# A nanobody against an Amycolatopsis DUF4240 protein

The starting design was a nanobody whose predicted pose laid CDR3 across a largely helical surface of a DUF4240 domain-containing protein from Amycolatopsis.

Target sequence: MGERFLWRLIATAREQSGPDTLAGVRRLLEEEAAPEVIRFHRELVGVHRRARGWDLLAAFGTLPGAGGIAGFADAISWLVLRGRRDFRRVLADPDELASWAVEPGEIAAAAGLLRAAPERLLPPHDPEEDRRVFEEAIRQALGVAEPAGPPPGEPLQTDRESLRRRYPRLVARYGLAAPDLMPGQR

Starting nanobody: QVQLVESGGGSVQAGGSLRLSCAASGNVNSLVIMGWFRQGPGKEREGVASINVRNGRTYYTDSVKGRFTISQDNAKNTIYLQMNSLKPEDTAMYFCAGSPLPIKDVLRAKSYFYWGRGTQVTVSS

Structure prediction before any mutation:
């Protein structure tokens, strides 16, 4: 339900660390007590689940390096790192993604956001420990699974004409020359 | 949730011994790591010893190795800290802590979820 701690921490990280907001998030989580680190993670997963829709996935499909369904979590993380205002703006109208230039690799660099809290708290896998006990303890403590796979509901039509109508600004900025960038096609 | 209650603190002369106990109650089956921390006057809370209650592995800060022993009694959901050869520098409020997670930094206070209220240990010269 709550997202206030997440957005406060993102805003602080953006203010303090500017171009490397993810590094800022990691530094801030080092100073938080374990319950607050878990709260950040649960709120982040909640935001991810709320954002997972076919409309947003199709819009990200027009961007360079978004990676389709496999890259969707990274793309959502990238948007979270831009802060609450940009996040809400894009969820309300995904064509607003055209308001910014997205550099190559920028979305992939956001991959660590979902891992920040687990990496702060948990050891790497120890081969001498029972993996099933370790994984169950993680699942029980975190209370959520990392978001993956396609959005719920029915896929959008992703033919070129449909994308031009839905996302005219994105199509104008990035084109439709690469079919493997189209969501639901590949 | 889990509640932690320390006991066994007190005053002792240098060279003496004390044994602290920490009884856990509530959802005790969720615990993975428990530990002892201490905070002296004007100092930050520091890790002393910890134990993985599932596999028995123990960890100690350097200043207490050879003098302090952490142990557990799973039937009573209790951990202990046997403190021998006590020094005035060991004077502190001692806190019991617990975590439902495996922890990479087992002597770091910010990795722990549950805390007792503490028991005072005073070592006079």
């Amino acid at each position: 339900m709550g997202e206030r701690f997440l957005w406060r921490l993102i805003a602080t990280a953006r203010e303090q660390s500017g171009p490397d907001t993810l590094a800022g998030v990691r530094r801030l989580l080092e100073e938080e007590a374990a319950p607050e680190v878990i709260r950040f993670h649960r709120e982040l997963v909640g935001v991810h689940r709320r954002a997972r829709g076919w409309d947003l996935l199709a819009a990200f499909g027009t961007l360079p390096g978004a990676g389709g369904i496999a890259g969707f979590a990274d793309a959502i993380s990238w948007l979270v790192l831009r802060g609450r205002r940009d996040f809400r703006r894009v969820l309300a109208d995904p064509d607003e993604l055209a308001s910014w230039a997205v550099e190559p690799g920028e979305i992939a660099a956001a991959a660590g956001l979902l891992r920040a809290a687990p990496e702060r708290l948990l050891p790497p896998h120890d081969p001498e420990e029972d993996r099933r006990v370790f994984e169950e303890a993680i699942r029980q403590a975190l209370g959520v699974a990392e978001p993956a796979g396609p959005p719920p509901g029915e896929p959008l039509q992703t033919d070129r004409e449909s994308l031009r109508r839905r996302y005219p600004r994105l199509v104008a900025r990035y084109g439709l020359a690469a079919p493997d960038l189209m969501p639901g096609q590949r | 949730q889990v509640q932690l209650v320390e006991s066994g603190g007190g005053s002792v002369q240098a060279g003496g011994s004390l044994r602290l106990s920490c009884a856990a109650s509530g959802n005790v089956n969720s615990l993975v790591i428990m530990g002892w921390f201490r905070q002296g006057p004007g100092k930050e809370r520091e890790g002393v010893a910890s134990i993985n209650v599932r596999n028995g592995r123990t960890y100690y800060t350097d200043s207490v190795k050879g003098r302090f022993t952490i142990s557990q009694d799973n039937a009573k959901n209790t951990i202990y800290l046997q403190m021998n050869s006590l020094k005035p520098e060991d004077t502190a409020m001692y806190f019991c802590a617990g975590s439902p997670l495996p922890i990479k930094d087992v002597l770091r206070a910010k990795s722990y979820f549950y805390w007792g209220r503490g028991t005072q240990v005073t070592v006079s010269s």

Numbering is sequential along each chain, with no antibody scheme. The binder's Leu101, Pro102 and Lys104 gathered around target Leu122, while its Arg108, Lys110 and Phe113 followed the target from Glu30 to Ile38.

Structures and effects alike were computed, with a predictive model judging each interface. Every trial mutated the template, the best nanobody so far, and was compared with it.

## CDR3 along the Glu30–Ile38 stretch

Trial 1 made K110I/Y112F in CDR3. Lys110 had formed a salt bridge with target Glu31 and backbone hydrogen bonds nearby, while Tyr112 grazed target Ala34 and Pro35. Predicted binding was weaker. No reliable pose emerged, leaving the cause open.

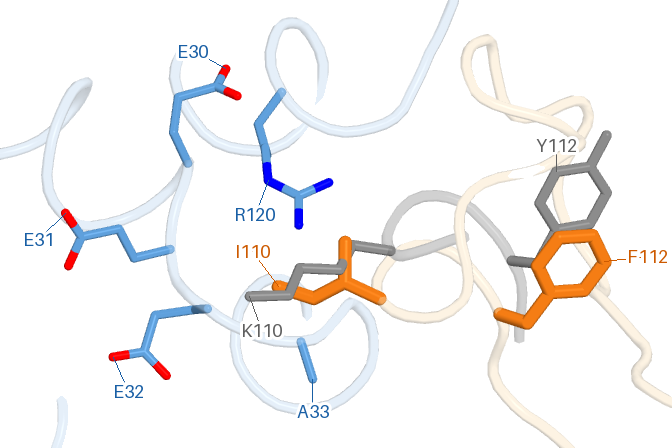
K110I/Y112F near target Glu30–Ala33 and Arg120, with old side chains gray, new ones orange and target residues blue. These views use one predicted model apiece and draw its polar contacts as dashes; the description keeps to bonds found in a majority of the models.

In trial 2, R54S/F113Y changed a CDR2 arginine without steady contacts and a CDR3 phenylalanine resting on target Ala34, Pro35 and Ile38. Predicted affinity fell sharply. The pose was uncertain, though an added hydroxyl may suit that nonpolar patch poorly.

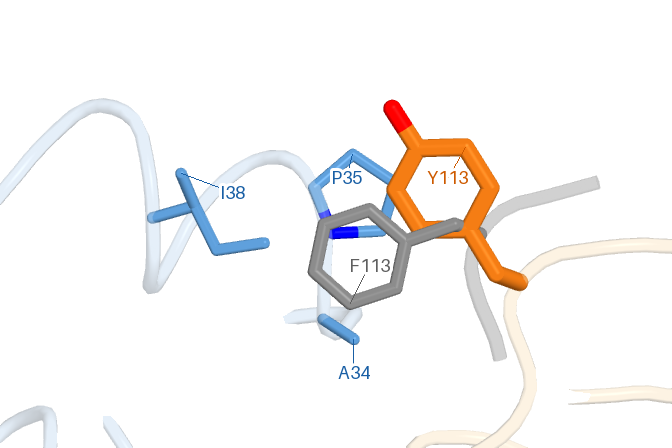
F113Y beside target Ala34, Pro35 and Ile38.

## Loop residues around Leu121 and Ala141

Trial 3 tested V32I/I103V. Val32 in CDR1 had no lasting target contact, and Ile103 in CDR3 only brushed target Leu121 and Pro123. The variant underperformed in silico. It lacked a dependable pose, and such sparse contacts did not explain the loss.

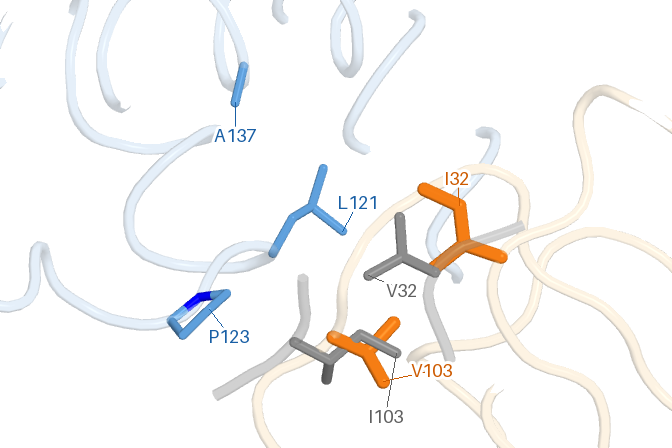
I103V/V32I with target Leu121, Pro123 and Ala137.

L101F/R108K followed in trial 4. Leu101 had packed against target Leu122 and Ala141, and Arg108 had bonded to target Glu30 through a salt bridge and a backbone hydrogen bond. Predicted affinity fell. Without a trustworthy pose, a crowded ring and the loss of arginine's branched bonding group were both possible causes.

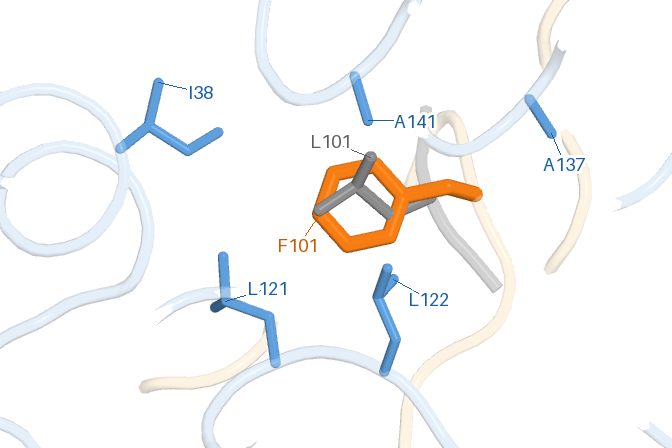
L101F among target Ile38, Leu121, Leu122, Ala137 and Ala141.

## Both flanks of CDR3

Trial 5 introduced P100F/K110L, replacing a proline with no steady contact and the lysine paired with target Glu31. Predicted binding was stronger, and this became the template. Phe100 lightly touched target Ile38 and Ala141. Leu110 packed on target Glu31 and Ala33 and kept the backbone hydrogen bonds to Ala34 and Arg120, while binder Pro102 stopped packing on target Pro123. Added nonpolar contact may have outweighed the lost salt bridge, but neither mutation could be credited alone.

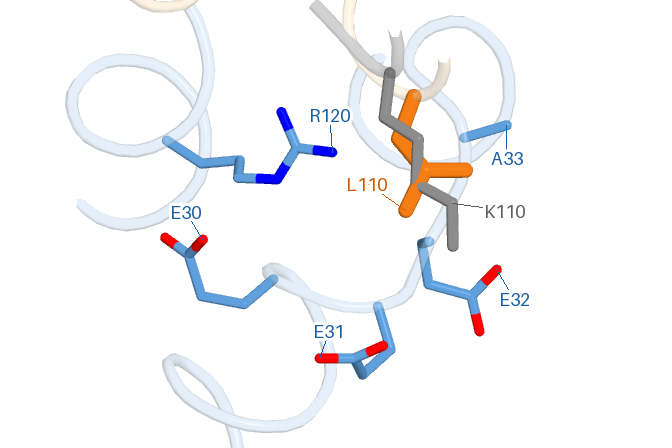
K110L beside target Glu30–Ala33 and Arg120.

Trial 6 applied S111A/F113Y. Ser111 had skimmed target Ala34 and Arg120, and Phe113 still covered target Ala34, Pro35 and Ile38. The pair underperformed in silico. Ala111 kept the faint contacts, and Tyr113 packed only on Pro35 and Ile38. Although binder Phe100 gained packing on target Ala141 and binder Pro102 regained target Pro123, the tyrosine hydroxyl may again have been costly.

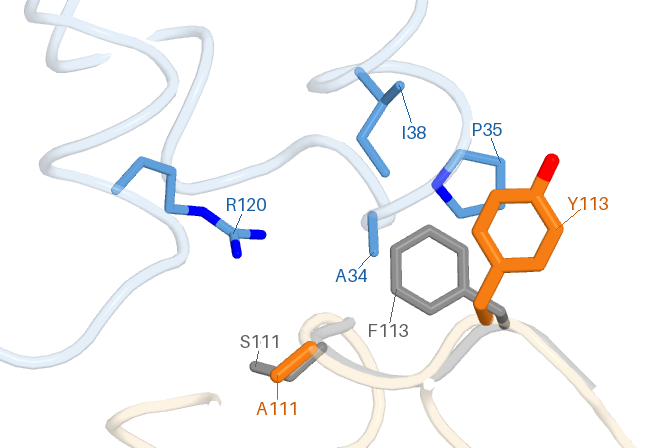
F113Y/S111A with target Ala34, Pro35, Ile38 and Arg120.

For trial 7, I103S/F113Y combined that tyrosine with a serine where Ile103 had brushed target Leu121 and Pro123. Predicted binding was much weaker, with no settled pose. The drop exceeded trial 6's, hinting that Ile103 supported the loop's shape.

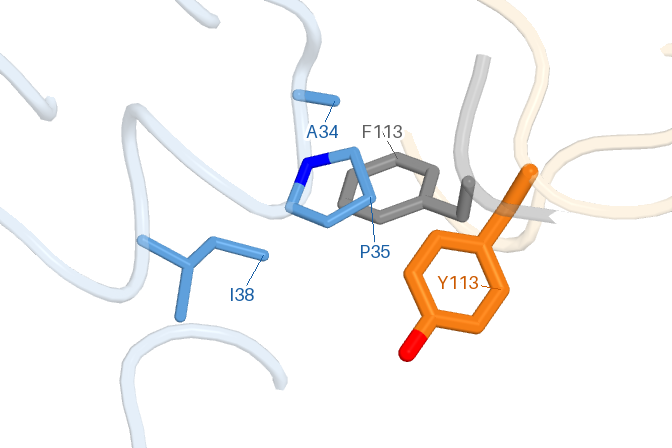
F113Y next to target Ala34, Pro35 and Ile38.

Trial 8 was L101K/F113P. Leu101 lay against target Leu121, Leu122 and Ala141, and Phe113 against the Pro35 patch. Predicted affinity dropped steeply, and the pose was unresolved. Lysine would bring charge into a hydrophobic site, while proline would remove the aromatic ring and constrain the backbone.

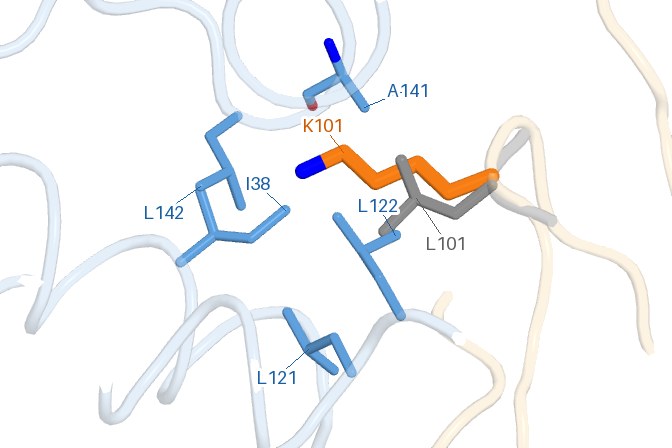
L101K, overlaid on the template's pose, with target Ile38, Leu121, Leu122, Ala141 and Leu142.

## CDR1, CDR2 and the hydrophobic center

Trial 9 made S30N/N55D, in CDR1 and CDR2 respectively, where neither original residue had a steady target contact. The variant far outperformed the template in silico and replaced it. Asn30 hydrogen-bonded to the backbone of target Gln140 and packed on Ala141, while Asp55 remained without steady contacts. Binder Phe100 now packed against target Ala137, Ile138 and Ala141, though binder Leu101 and Phe113 lost their packing on target Ala141 and Ala34, respectively. Asparagine's longer reach plausibly anchored CDR1 and helped seat Phe100, but a contribution from Asp55 could not be excluded.

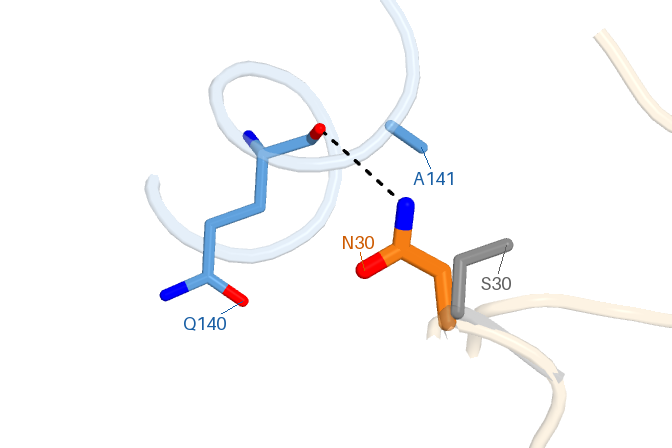
S30N near target Gln140 and Ala141, with the old binder overlaid on the new pose.

In trial 10, L101F/Y112N altered a leucine now nestled against target Leu121, Leu122 and Phe134, and a tyrosine grazing target Ala34 and Pro35. Predicted binding was far weaker. No reliable pose was found; as in trial 4, phenylalanine may have been too bulky.

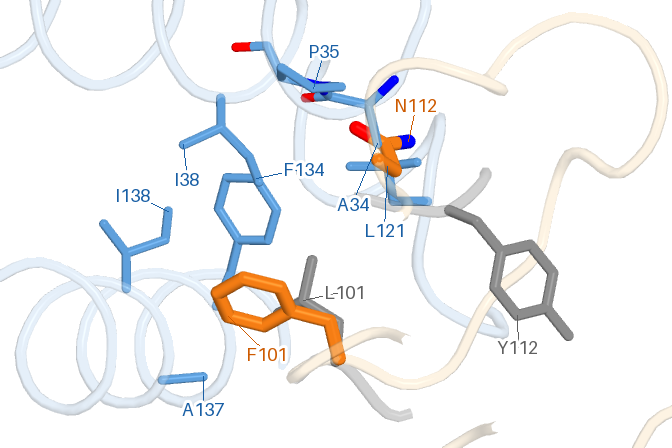
L101F/Y112N, overlaid on the template's pose, near target Ala34, Pro35, Leu121 and Phe134.

Trial 11 tested N27S/I103T. Asn27 in CDR1 had lightly touched target Gln140 and Ala141, as Ile103 had target Leu121 and Pro123. Predicted affinity fell a long way. Ser27 made no steady contact, and Thr103 grazed only Leu121. Binder Asn30 lost its hydrogen bond and Phe100 its packing on target Ile38 and Ile138, while binder Lys104 gained a salt bridge to target Glu30 and Phe113 regained target Ala34. These peripheral residues may have helped position the main contacts.

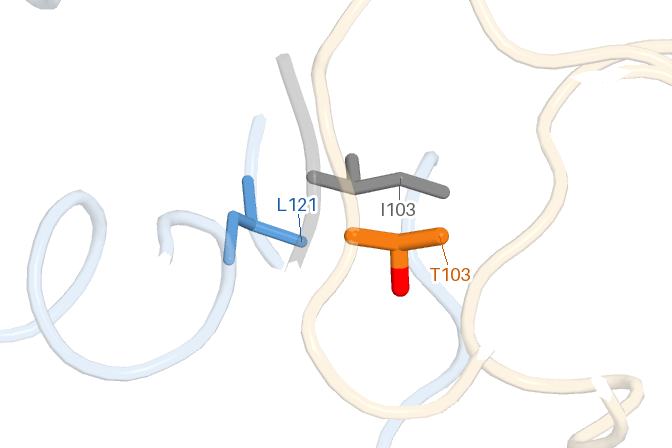
I103T beside target Leu121.

Trial 12, L101D/Y112E, put acids at the leucine against target Leu121, Leu122 and Phe134 and the tyrosine near target Pro35. It underperformed badly in silico and gave no dependable pose. Burying a carboxylate is costly, and the target's nearby glutamates may have added repulsion.

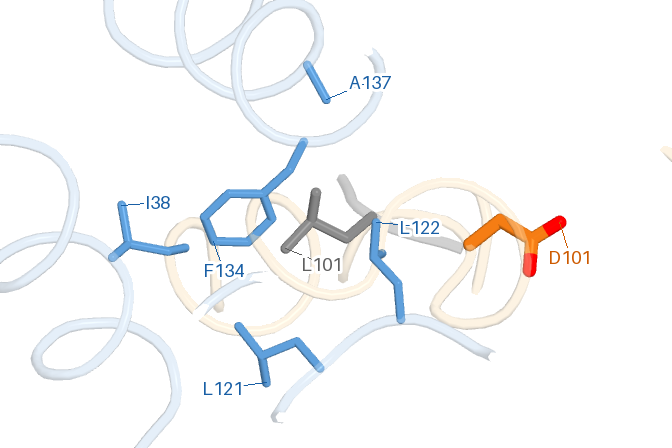
L101D, overlaid on the template's pose, among target Ile38, Leu121, Leu122, Phe134 and Ala137.

## The patch around Ile38

S111K/F113L came in trial 13. Ser111 had skimmed target Ala34, Arg120 and Leu121, while Phe113 packed on target Pro35, Ile38 and Leu142. Predicted binding was much weaker. With the pose uncertain, either a lysine near Arg120 or the missing ring could have been responsible.

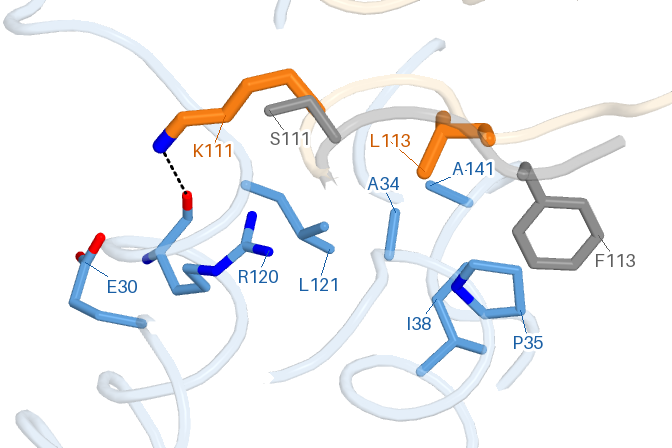
F113L/S111K near target Ala34, Pro35, Ile38, Arg120 and Leu121.

Trial 14 used F100W/F113I. Phe100 had packed against target Ile38, Ala137, Ile138, Ala141 and Leu142, sharing Ile38 and Leu142 with Phe113. Predicted affinity fell heavily. Trp100 retained only Ile38 and Ala141, and Ile113 merely brushed target Ala34, Pro35 and Ile38. Binder Asn30's hydrogen bond and Leu101's packing on target Phe134 also disappeared. Tryptophan was probably too large to seat, and isoleucine too small to cover its patch.

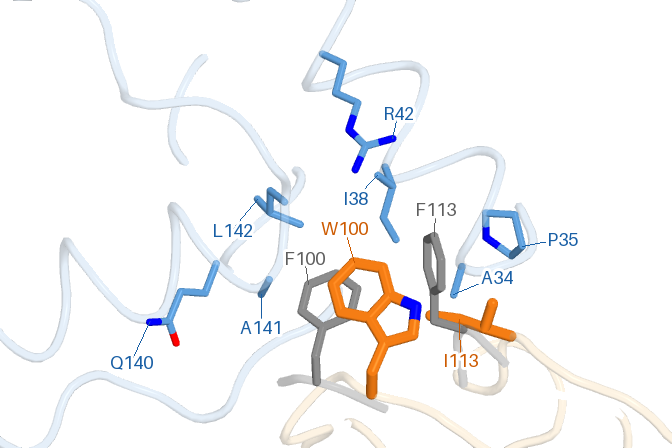
F100W/F113I with target Pro35, Ile38, Ala141 and Leu142.

## The charged edge at Glu30 and Arg120

Trial 15 made R108N/L110Y. Arg108 had bonded to target Glu30, despite lying near the like-charged target Arg120. Leu110 had packed on target Glu31 and Ala33. The variant fell far behind the template in silico. Asn108, short and neutral, had no steady contact. Tyr110 kept target Ala33 and the Ala34 backbone bond but lost Glu31 and the Arg120 bond, and binder Asn30 lost its hydrogen bond. Both polar anchoring and fit seemed to suffer.

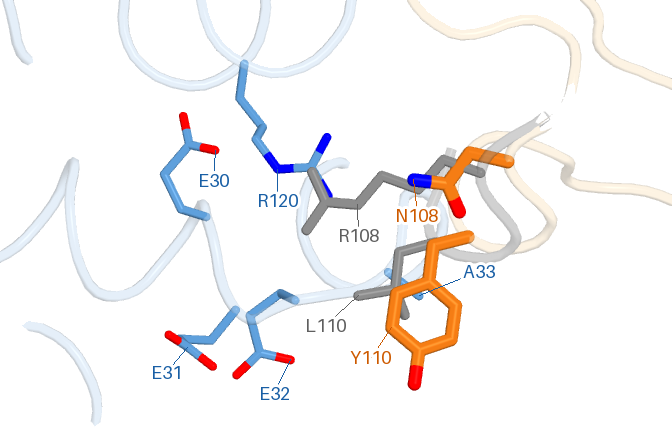
L110Y/R108N beside target Glu30–Ala33 and Arg120.

Trial 16 tested K104W/L110I. Lys104 had hydrogen-bonded to the backbones of target Glu119 and Leu121 and packed on Leu122 and Pro123, while Leu110 rested on target Glu31 and Ala33. Predicted binding was far weaker, without a reliable pose. Tryptophan lacks lysine's flexible amine, and isoleucine's branching near the backbone may have fitted poorly, here and in trial 1.

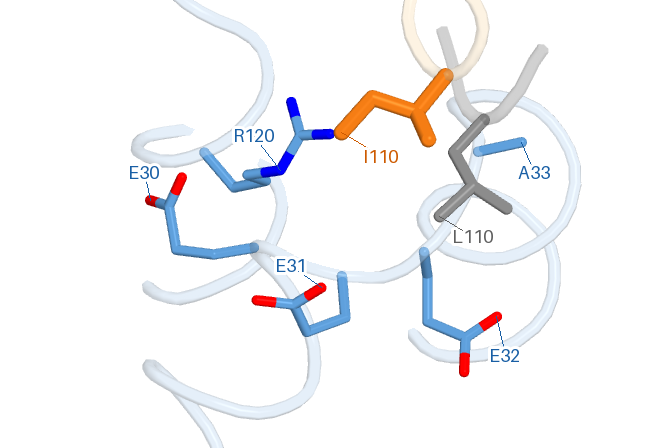
L110I beside target Glu30–Ala33 and Arg120.

## What the target wants

The best design came from trial 9 and carried S30N/N55D/P100F/K110L. Its interface was confidently modelled, and its predicted binding was far stronger than the start's.

Final nanobody: QVQLVESGGGSVQAGGSLRLSCAASGNVNNLVIMGWFRQGPGKEREGVASINVRDGRTYYTDSVKGRFTISQDNAKNTIYLQMNSLKPEDTAMYFCAGSFLPIKDVLRALSYFYWGRGTQVTVSS

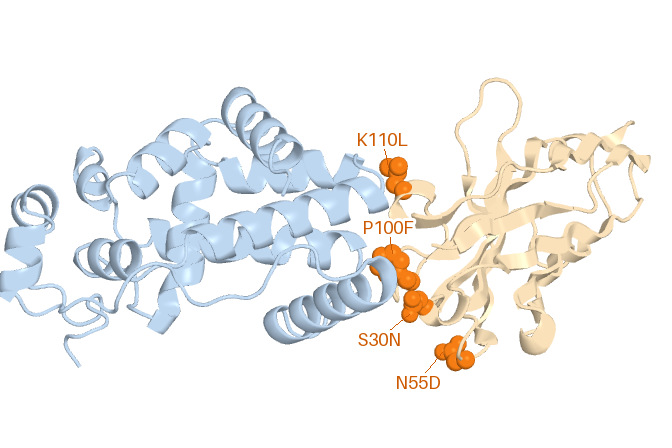
The final complex, with the target pale blue, the binder pale orange and side chains that differ from the start as orange spheres.

The predictions favored a hydrophobic CDR3 center: phenylalanine at binder positions 100 and 113 around target Ile38 and Leu142, leucine at 101 against target Leu121, Leu122 and Phe134, and Pro102 on target Leu122. At the edges, they favored binder Asn30 and Lys104 bonding to the target backbone, Arg108 pairing with target Glu30, and Leu110 lying on target Glu31 and Ala33.

They argued against charge or a ring at binder position 101, tryptophan at 100 or 104, isoleucine or tyrosine at 110, smaller residues at 103, and the replacements tried at 108 and 111–113. Because mutations came in pairs, each single-position preference remained an inference.